# Reading side-chain swaps in a minibinder for serine acetyltransferase

Target, serine acetyltransferase from Bacteroides (possibly a single domain): MNIIELLLSLQLRGWYRIPHFMLALLGLEIPKQVIFNDKNLGGVKFVHRSPGTILHPMTRLGKNVHIYQNVTIGKSRPWDATQKEGGCYIMDDAIICAGAKLLFSDKTLIVGKGTVIGANAVLTQSTGDYEIWAGIPARKIGIRK

Starting minibinder, 63 residues: SNEELIKSIEELLKMMEMLFKGFKKMLKDEGSPFDKEELKDFIKDFEAAMDFVKKMLEEAKNQ

Computed backbone of the complex, before any changes:
């Protein structure tokens, strides 16, 4: 576990105020509502300490997910008061590369098991499992072997 | 590995100790823009969190 992962594990054990403050100093925003598989993050890795990564409260992370720096999970239409609250579920073994933007609308955005979201990709639709998605807007470009 | 975990906890604790010294210095600084009662309360919570991390370090070293 790196120091980001340690701070998050403290947050999940009920030590919210100080870990949340320290995460903010380190350039992350990870609300207490974010769901992990267990209090040890279910093996989720914040790669390179993931500076600049901001997760929406309606986020669920599967086992052994890898999240890089500058990842944003948020609403697709922040100006639209009529947008219903969806969420983002990142399934087991998925890899969210540096700078990826995962933007949900009225439905939950699902990143399938083992799927890779490429660097700086803007994902606005759910994926299948073991796929490779890239681009702006993100499209399937391959299968993860 | 347990060795990587110990190193990470030690790194975290180093950062916390440096911040704690800074916050305590701010509390004694009459020119500080921060509300002293809020700062005292924050420092109390910070010290409690540091003590917990120290306990985590001890437990990791004894495995």
């Amino acid at each position: 576990m790196n120091i980001i992962e340690l701070l998050l594990s403290l947050q999940l054990r009920g030590w919210y105020r100080i870990p949340h403050f320290m995460l903010a100093l380190l350039g992350l925003e990870i609300p207490k509502q974010v769901i992990f598989n267990d209090k040890n993050l279910g093996g989720v890795k914040f790669v390179h300490r993931s500076p600049g990564t901001i997760l929406h409260p309606m986020t669920r992370l599967g086992k052994n997910v890898h999240i890089y720096q500058n990842v944003t999970i948020g609403k697709s239409r922040p100006w639209d008061a009529t947008q219903k609250e969806g969420g983002c579920y990142i399934m087991d073994d998925a890899i969210i590369c540096a700078g990826a933007k995962l933007l949900f609308s009225d439905k939950t955005l699902i990143v399938g098991k083992g799927t890779v979201i490429g660097a700086n990709a803007v994902l606005t639709q759910s994926t299948g499992d073991y796929e490779i998605w890239a681009g702006i807007p993100a499209r399937k470009i391959g299968i993860r072997k | 590995s347990n060795e990587e975990l110990i190193k990470s906890i030690e790194e975290l604790l180093k950062m916390m100790e440096m911040l704690f010294k800074g916050f305590k210095k701010m509390l004694k600084d009459e020119g500080s823009p921060f509300d002293k009662e809020e700062l005292k309360d924050f420092i109390k919570d910070f010290e409690a969190a540091m003590d917990f991390v120290k306990k985590m370090l001890e437990e990791a070293k004894n495995q």

The target's site is largely helical and hydrophobic, lined by Ile3, Leu6, Leu7, Leu10, Ile18, Pro19, Phe21, Met22, Leu25 and Leu26, with charge from Arg13 and Arg17. Its loops add Met1, Asn2, Trp15 and Arg49. Two binder helices face this surface, and every swap is made in the binder, on the running best.

All structures and effects described here come from computation, and none from measurement.

## p.Met16Tyr

Q: What happens when tyrosine replaces this methionine in helix 1?

A: The variant is predicted to bind much more weakly than the starting design. Met16 touches the target's Met22, while tyrosine also reaches Leu7 and Ile18. The added contacts do not explain the drop, though a rigid ring with a hydroxyl may suit this greasy patch poorly.

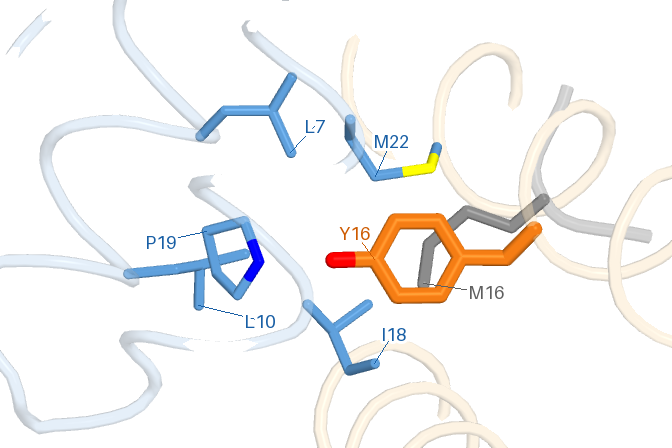
The p.Met16Tyr swap, with the old side chain gray, the new one orange, and target residues Leu7, Leu10, Ile18, Pro19 and Met22 blue. Only one of the repeated predictions is pictured each time, with dashes for its possible hydrogen bonds; the description keeps to bonds found in a majority of the models.

## p.Leu12Phe

Q: How does an aromatic ring fare one turn earlier?

A: This variant is expected to bind far more weakly. Leu12 nestles against the target's Leu6, Leu7 and Met22, whereas the phenylalanine version cannot be placed reliably. The ring may be too bulky.

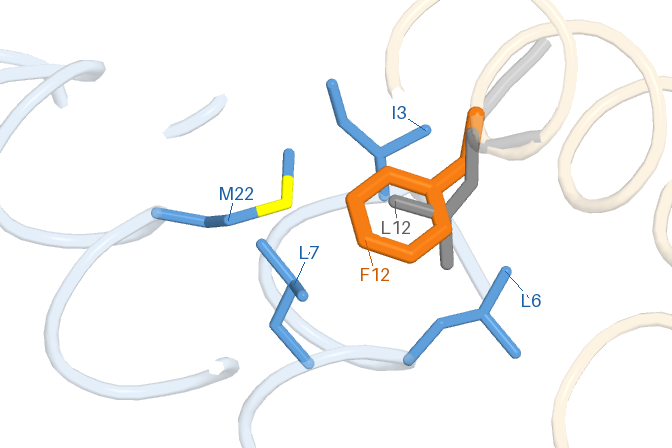
The p.Leu12Phe variant laid onto the earlier design's pose, beside target Ile3, Leu6, Leu7 and Met22.

## p.Phe42Trp

Q: What does enlarging this ring in helix 2 do?

A: The variant is predicted to bind more tightly and becomes the running best. Both rings meet the target's Arg17, Ile18 and Phe21, but the broader indole plausibly covers them more fully. Elsewhere, binder Val53 gains contact with target Leu10, and binder Asp41 trades its salt bridge to Arg17 for a backbone hydrogen bond.

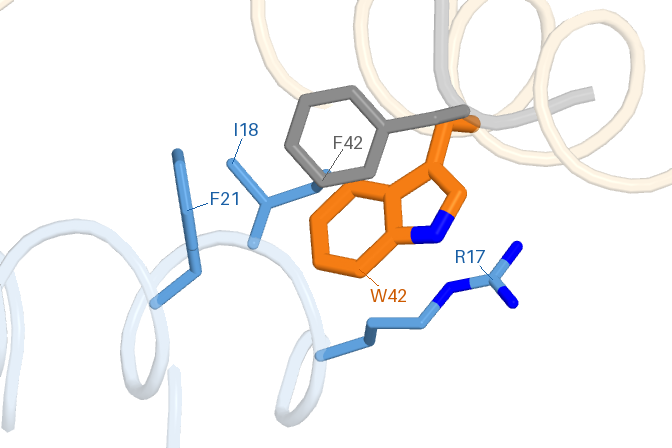
The p.Phe42Trp swap beside target Arg17, Ile18 and Phe21.

## p.Ala48Ile

Q: What if this alanine in helix 2 becomes isoleucine?

A: The design is predicted to bind much more weakly. Either residue touches the target's Trp15, but binder Asp41 loses its backbone hydrogen bond to target Arg17. Extra bulk perhaps shifts the helix.

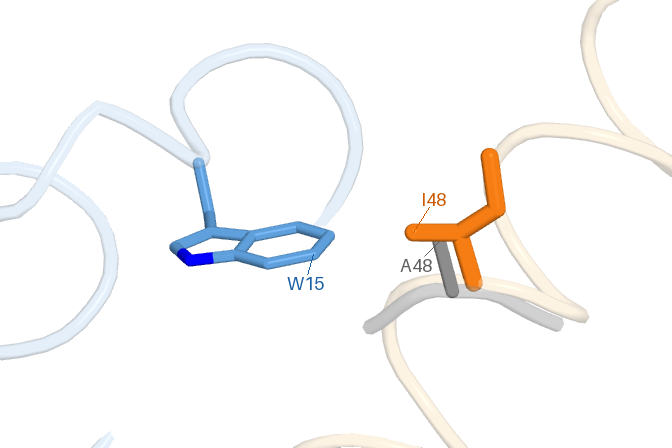
The p.Ala48Ile swap next to target Trp15.

## p.Leu5Phe + p.Phe52Val

Q: What comes of adding a ring to helix 1 and removing one from helix 2?

A: The prediction is that this variant binds far more weakly. Binder Leu5 only grazes the target's Met1 and Leu6, while Phe5 rests against Leu6. Binder Phe52 meets the target's Leu10, Arg13 and Trp15, while valine keeps only Trp15. Neither swap can be blamed alone.

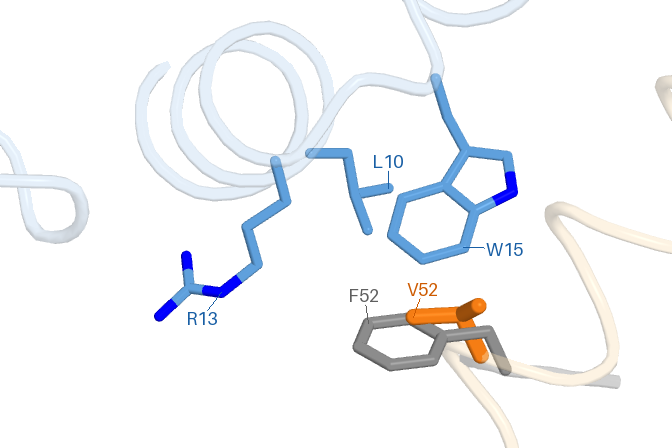
The p.Phe52Val swap with target Leu10, Arg13 and Trp15.

## p.Phe46Ile + p.Phe52Trp

Q: Suppose one phenylalanine in helix 2 shrinks and another grows?

A: The result is predicted to bind much more weakly. Position 46 still touches the target's Ile18, and position 52 still meets its Leu10, Arg13 and Trp15. Binder Met15 gains target Ile3, while binder Leu19 loses target Leu25. This hints at a shifted fit without identifying the swap responsible.

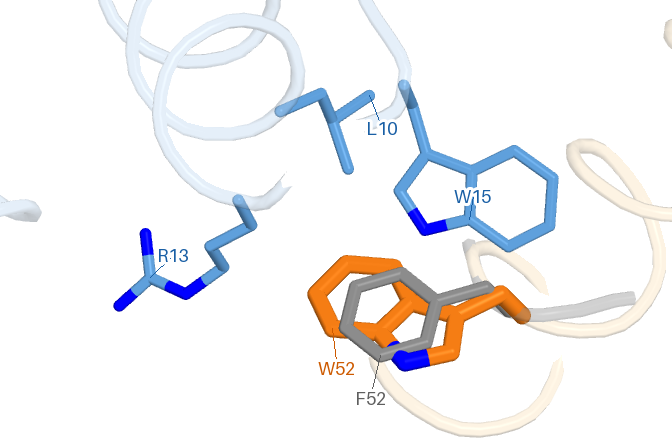
The p.Phe52Trp swap with target Leu10, Arg13 and Trp15.

## p.Asp45Tyr

Q: How does tyrosine compare with this acidic residue in helix 2?

A: With tyrosine, the design is expected to bind far more weakly. Asp45 forms a salt bridge with the target's Arg17 and leans on Ile18. The variant's placement is uncertain, but losing the charge pair is a plausible cause.

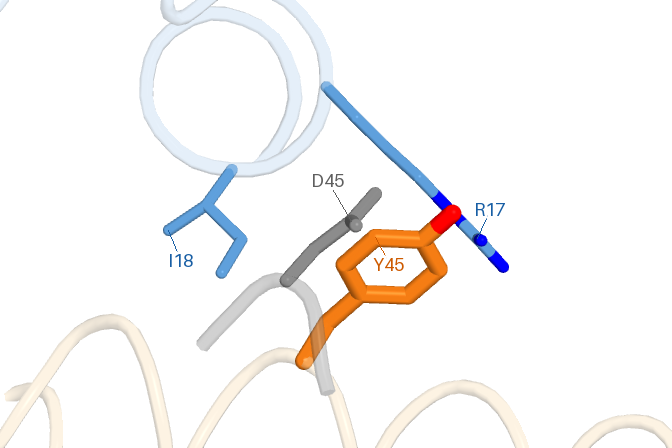
The p.Asp45Tyr swap near target Arg17 and Ile18.

## p.Phe23Tyr + p.Phe52Ile

Q: What follows from a new hydroxyl in helix 1 and a smaller side chain in helix 2?

A: The variant is predicted to bind much more weakly. Position 23 keeps its contact with target Phe21, while position 52 retains target Trp15 but loses Leu10 and Arg13. Binder Ala49 and Val53 part from Trp15 and Leu10 respectively, and binder Asp41 reverts from a hydrogen bond to a salt bridge with target Arg17. Each swap's share is unclear.

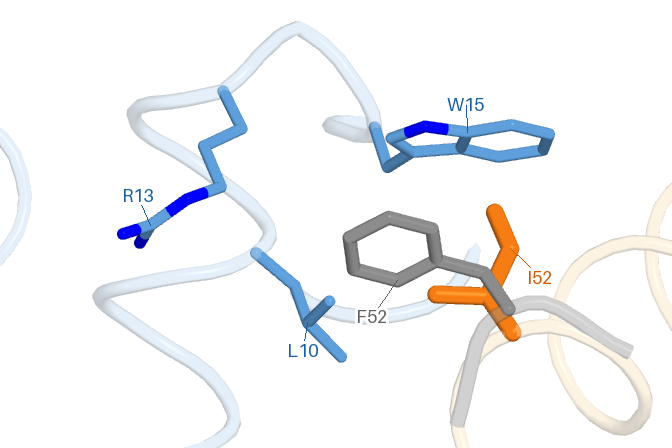
The p.Phe52Ile swap with target Leu10, Arg13 and Trp15.

## p.Trp42Leu

Q: What does leucine do in place of the tryptophan in helix 2?

A: The modelled design binds far more weakly. Leucine keeps the target's Arg17 and Ile18 but misses Phe21, and binder Asp41 regains its salt bridge to Arg17. Both aromatic residues tried here reach Phe21, which suggests that this ring-to-ring contact matters.

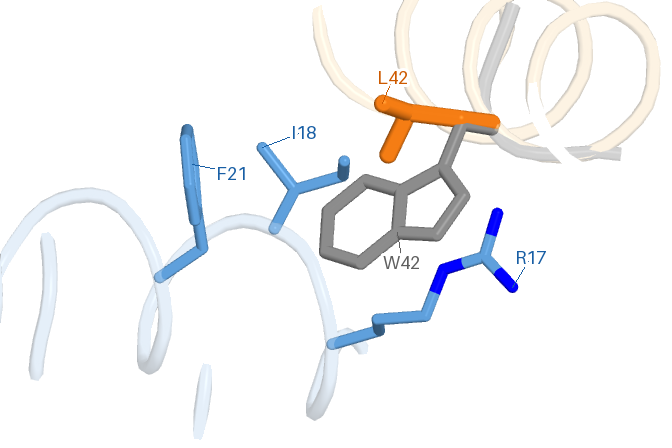
The p.Trp42Leu swap beside target Arg17, Ile18 and Phe21.

## p.Ser8Ile

Q: What if this small polar residue in helix 1 turns hydrophobic?

A: The variant is predicted to bind much more weakly. Ser8 hydrogen-bonds to the backbone of the target's Met1 and touches Asn2. No dependable arrangement emerges for isoleucine, but its side chain cannot make that bond, which may explain the loss.

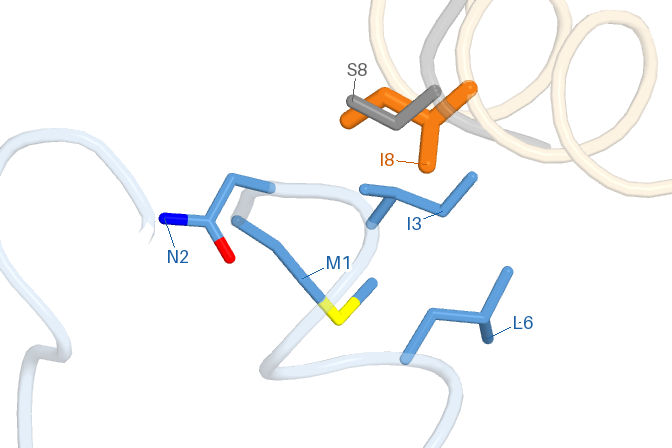
The p.Ser8Ile swap near target Met1, Asn2, Ile3 and Leu6.

## p.Met15Val

Q: How does a short, branched residue fare at this helix 1 position?

A: The design is expected to bind far more weakly. Methionine spans the target's Met22 and Leu26, while valine reaches only Met22. Reach seems important here, and a regained salt bridge between binder Asp41 and target Arg17 does not compensate.

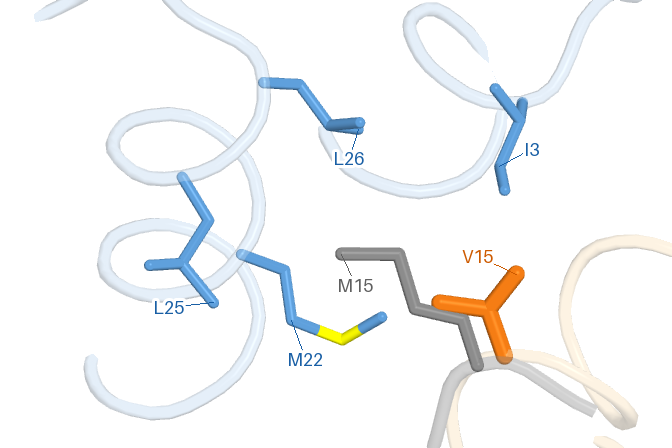
The p.Met15Val swap among target Ile3, Met22, Leu25 and Leu26.

## p.Asp45Glu + p.Ala49Ile

Q: What happens when two side chains a turn apart in helix 2 both grow?

A: This variant is predicted to bind much more tightly and becomes the running best, with Trp42 retained. Glu45 preserves the salt bridge to the target's Arg17 and the contact with Ile18. Where binder Ala49 touches only target Trp15, isoleucine also reaches Leu10, Ile18 and Pro19. Filling that hydrophobic space probably helps, though the longer acid may contribute too.

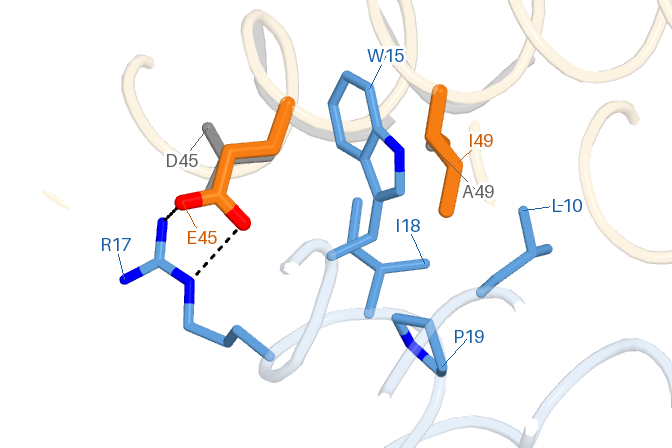
The p.Asp45Glu + p.Ala49Ile swaps with target Leu10, Trp15, Arg17, Ile18 and Pro19.

## p.Ala48Ser + p.Ile49Thr

Q: What is the effect of two neighboring hydroxyls in helix 2?

A: The design is predicted to bind more weakly than the running best. Ser48 only brushes the target's Trp15, where alanine rests against it. Thr49 keeps target Trp15 and Ile18 but loses Leu10 and Pro19. Binder Met15 and Leu19 also lose target Leu25 and Phe21 respectively. Reduced hydrophobic coverage is a likely cause, to which either swap could contribute.

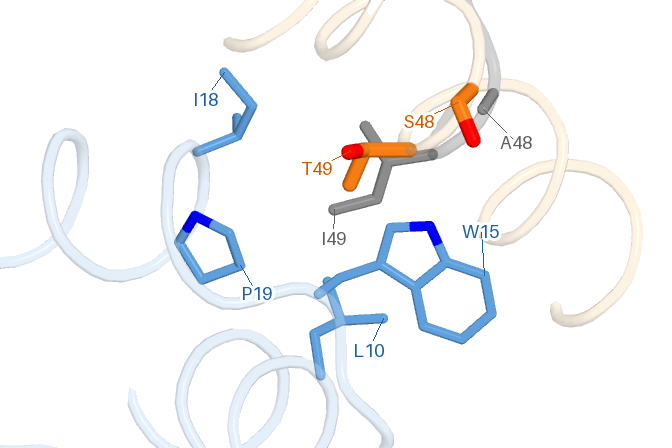
The p.Ala48Ser + p.Ile49Thr swaps with target Leu10, Trp15, Ile18 and Pro19.

## p.Phe52Ile

Q: How does this helix 2 swap behave on its own?

A: The variant is predicted to bind about as tightly, and the running best stays as it is. Isoleucine keeps the target's Trp15 but gives up Leu10 and Arg13, and binder Val53 also loses Leu10. Those contacts appear dispensable here, perhaps because binder Ile49 now covers Leu10. The earlier variants at this position carry second swaps and a different background, so they do not show that the ring is essential.

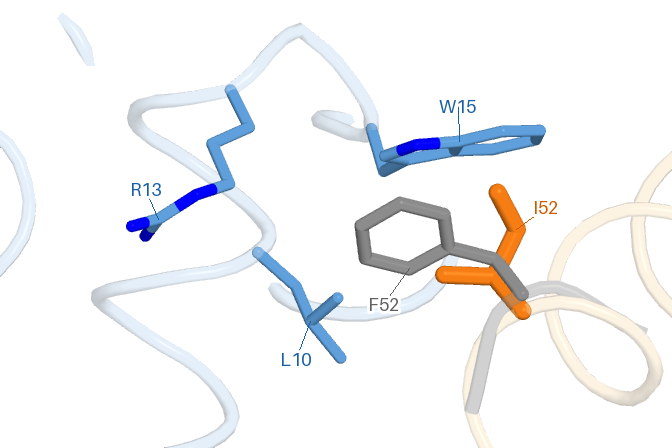
The p.Phe52Ile swap beside target Leu10, Arg13 and Trp15.

## p.Ile49Asp

Q: What does a negative charge do at this position in helix 2?

A: The charged variant is expected to bind far more weakly. Ile49 sits among the target's Leu10, Trp15, Ile18 and Pro19, while the aspartate version has no trustworthy placement. Burying a carboxylate among such nonpolar neighbors is probably costly.

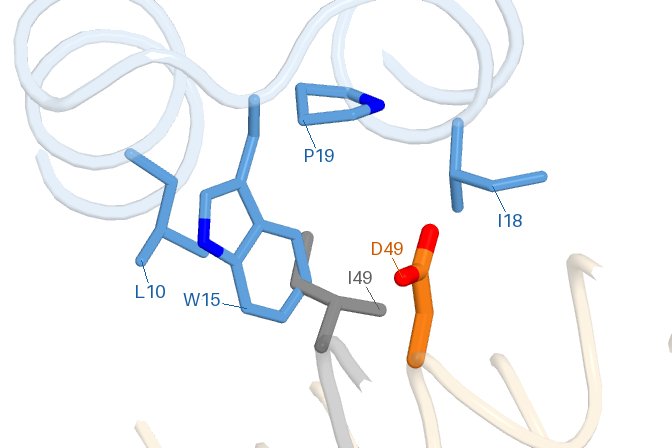
The p.Ile49Asp swap among target Leu10, Trp15, Ile18 and Pro19.

## p.Glu11Gln + p.Met15Phe

Q: What if helix 1 drops a charge and gains a ring?

A: Predicted binding is essentially unchanged, and neither swap is carried forward. Glu11 touches the target's Ile3 and forms a salt bridge with Arg49, whereas glutamine merely skims Ile3. Phe15 meets target Met22, Leu25 and Leu26 just as methionine does, while binder Leu19 loses target Phe21. Both swaps may be tolerated, or their effects may cancel.

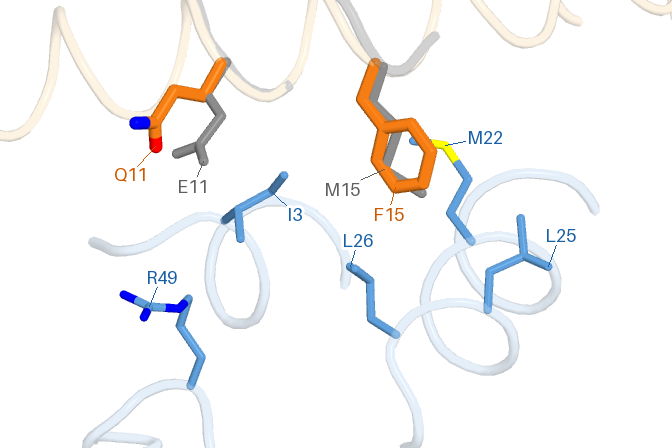
The p.Glu11Gln + p.Met15Phe swaps with target Ile3, Met22, Leu25, Leu26 and Arg49.

## What this target wants from a binder

The best design overall carries p.Phe42Trp + p.Asp45Glu + p.Ala49Ile. It is predicted to bind much more tightly than the starting design, with a confidently modelled interface.

Its sequence: SNEELIKSIEELLKMMEMLFKGFKKMLKDEGSPFDKEELKDWIKEFEAIMDFVKKMLEEAKNQ

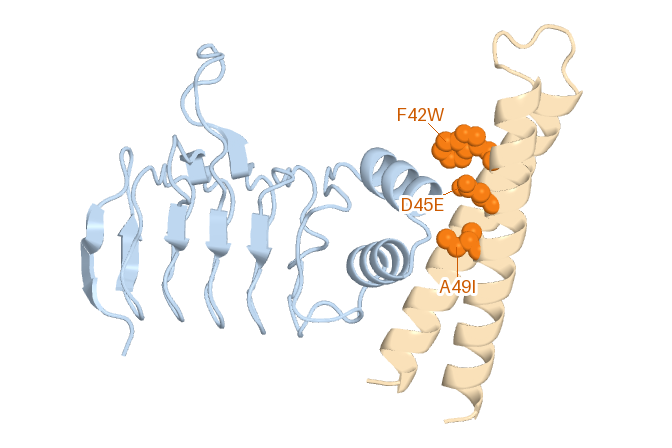
The whole final complex, with the target pale blue, the binder pale orange and the side chains that differ from the start as orange spheres.

On binder helix 2, the predictions favor a broad aromatic residue at position 42, against the target's Arg17, Ile18 and Phe21. They also favor glutamate at 45, paired with Arg17, together with isoleucine at 49, among the target's Leu10, Trp15, Ile18 and Pro19. Alanine suits position 48, while 52 accepts phenylalanine or isoleucine in the final background.

On helix 1, they favor serine at 8 for its hydrogen bond to the target's backbone, leucine at 12 and flexible methionine at 16. Position 15 appears to need a hydrophobic side chain long enough to reach target Leu26.

The predictions argue against rings at binder positions 12, 16 and 45, isoleucine at 8 or 48, shorter side chains at 15 or 42, and a negative charge at 49. Although the site is mostly hydrophobic, they favor added bulk only where there seems to be room for it.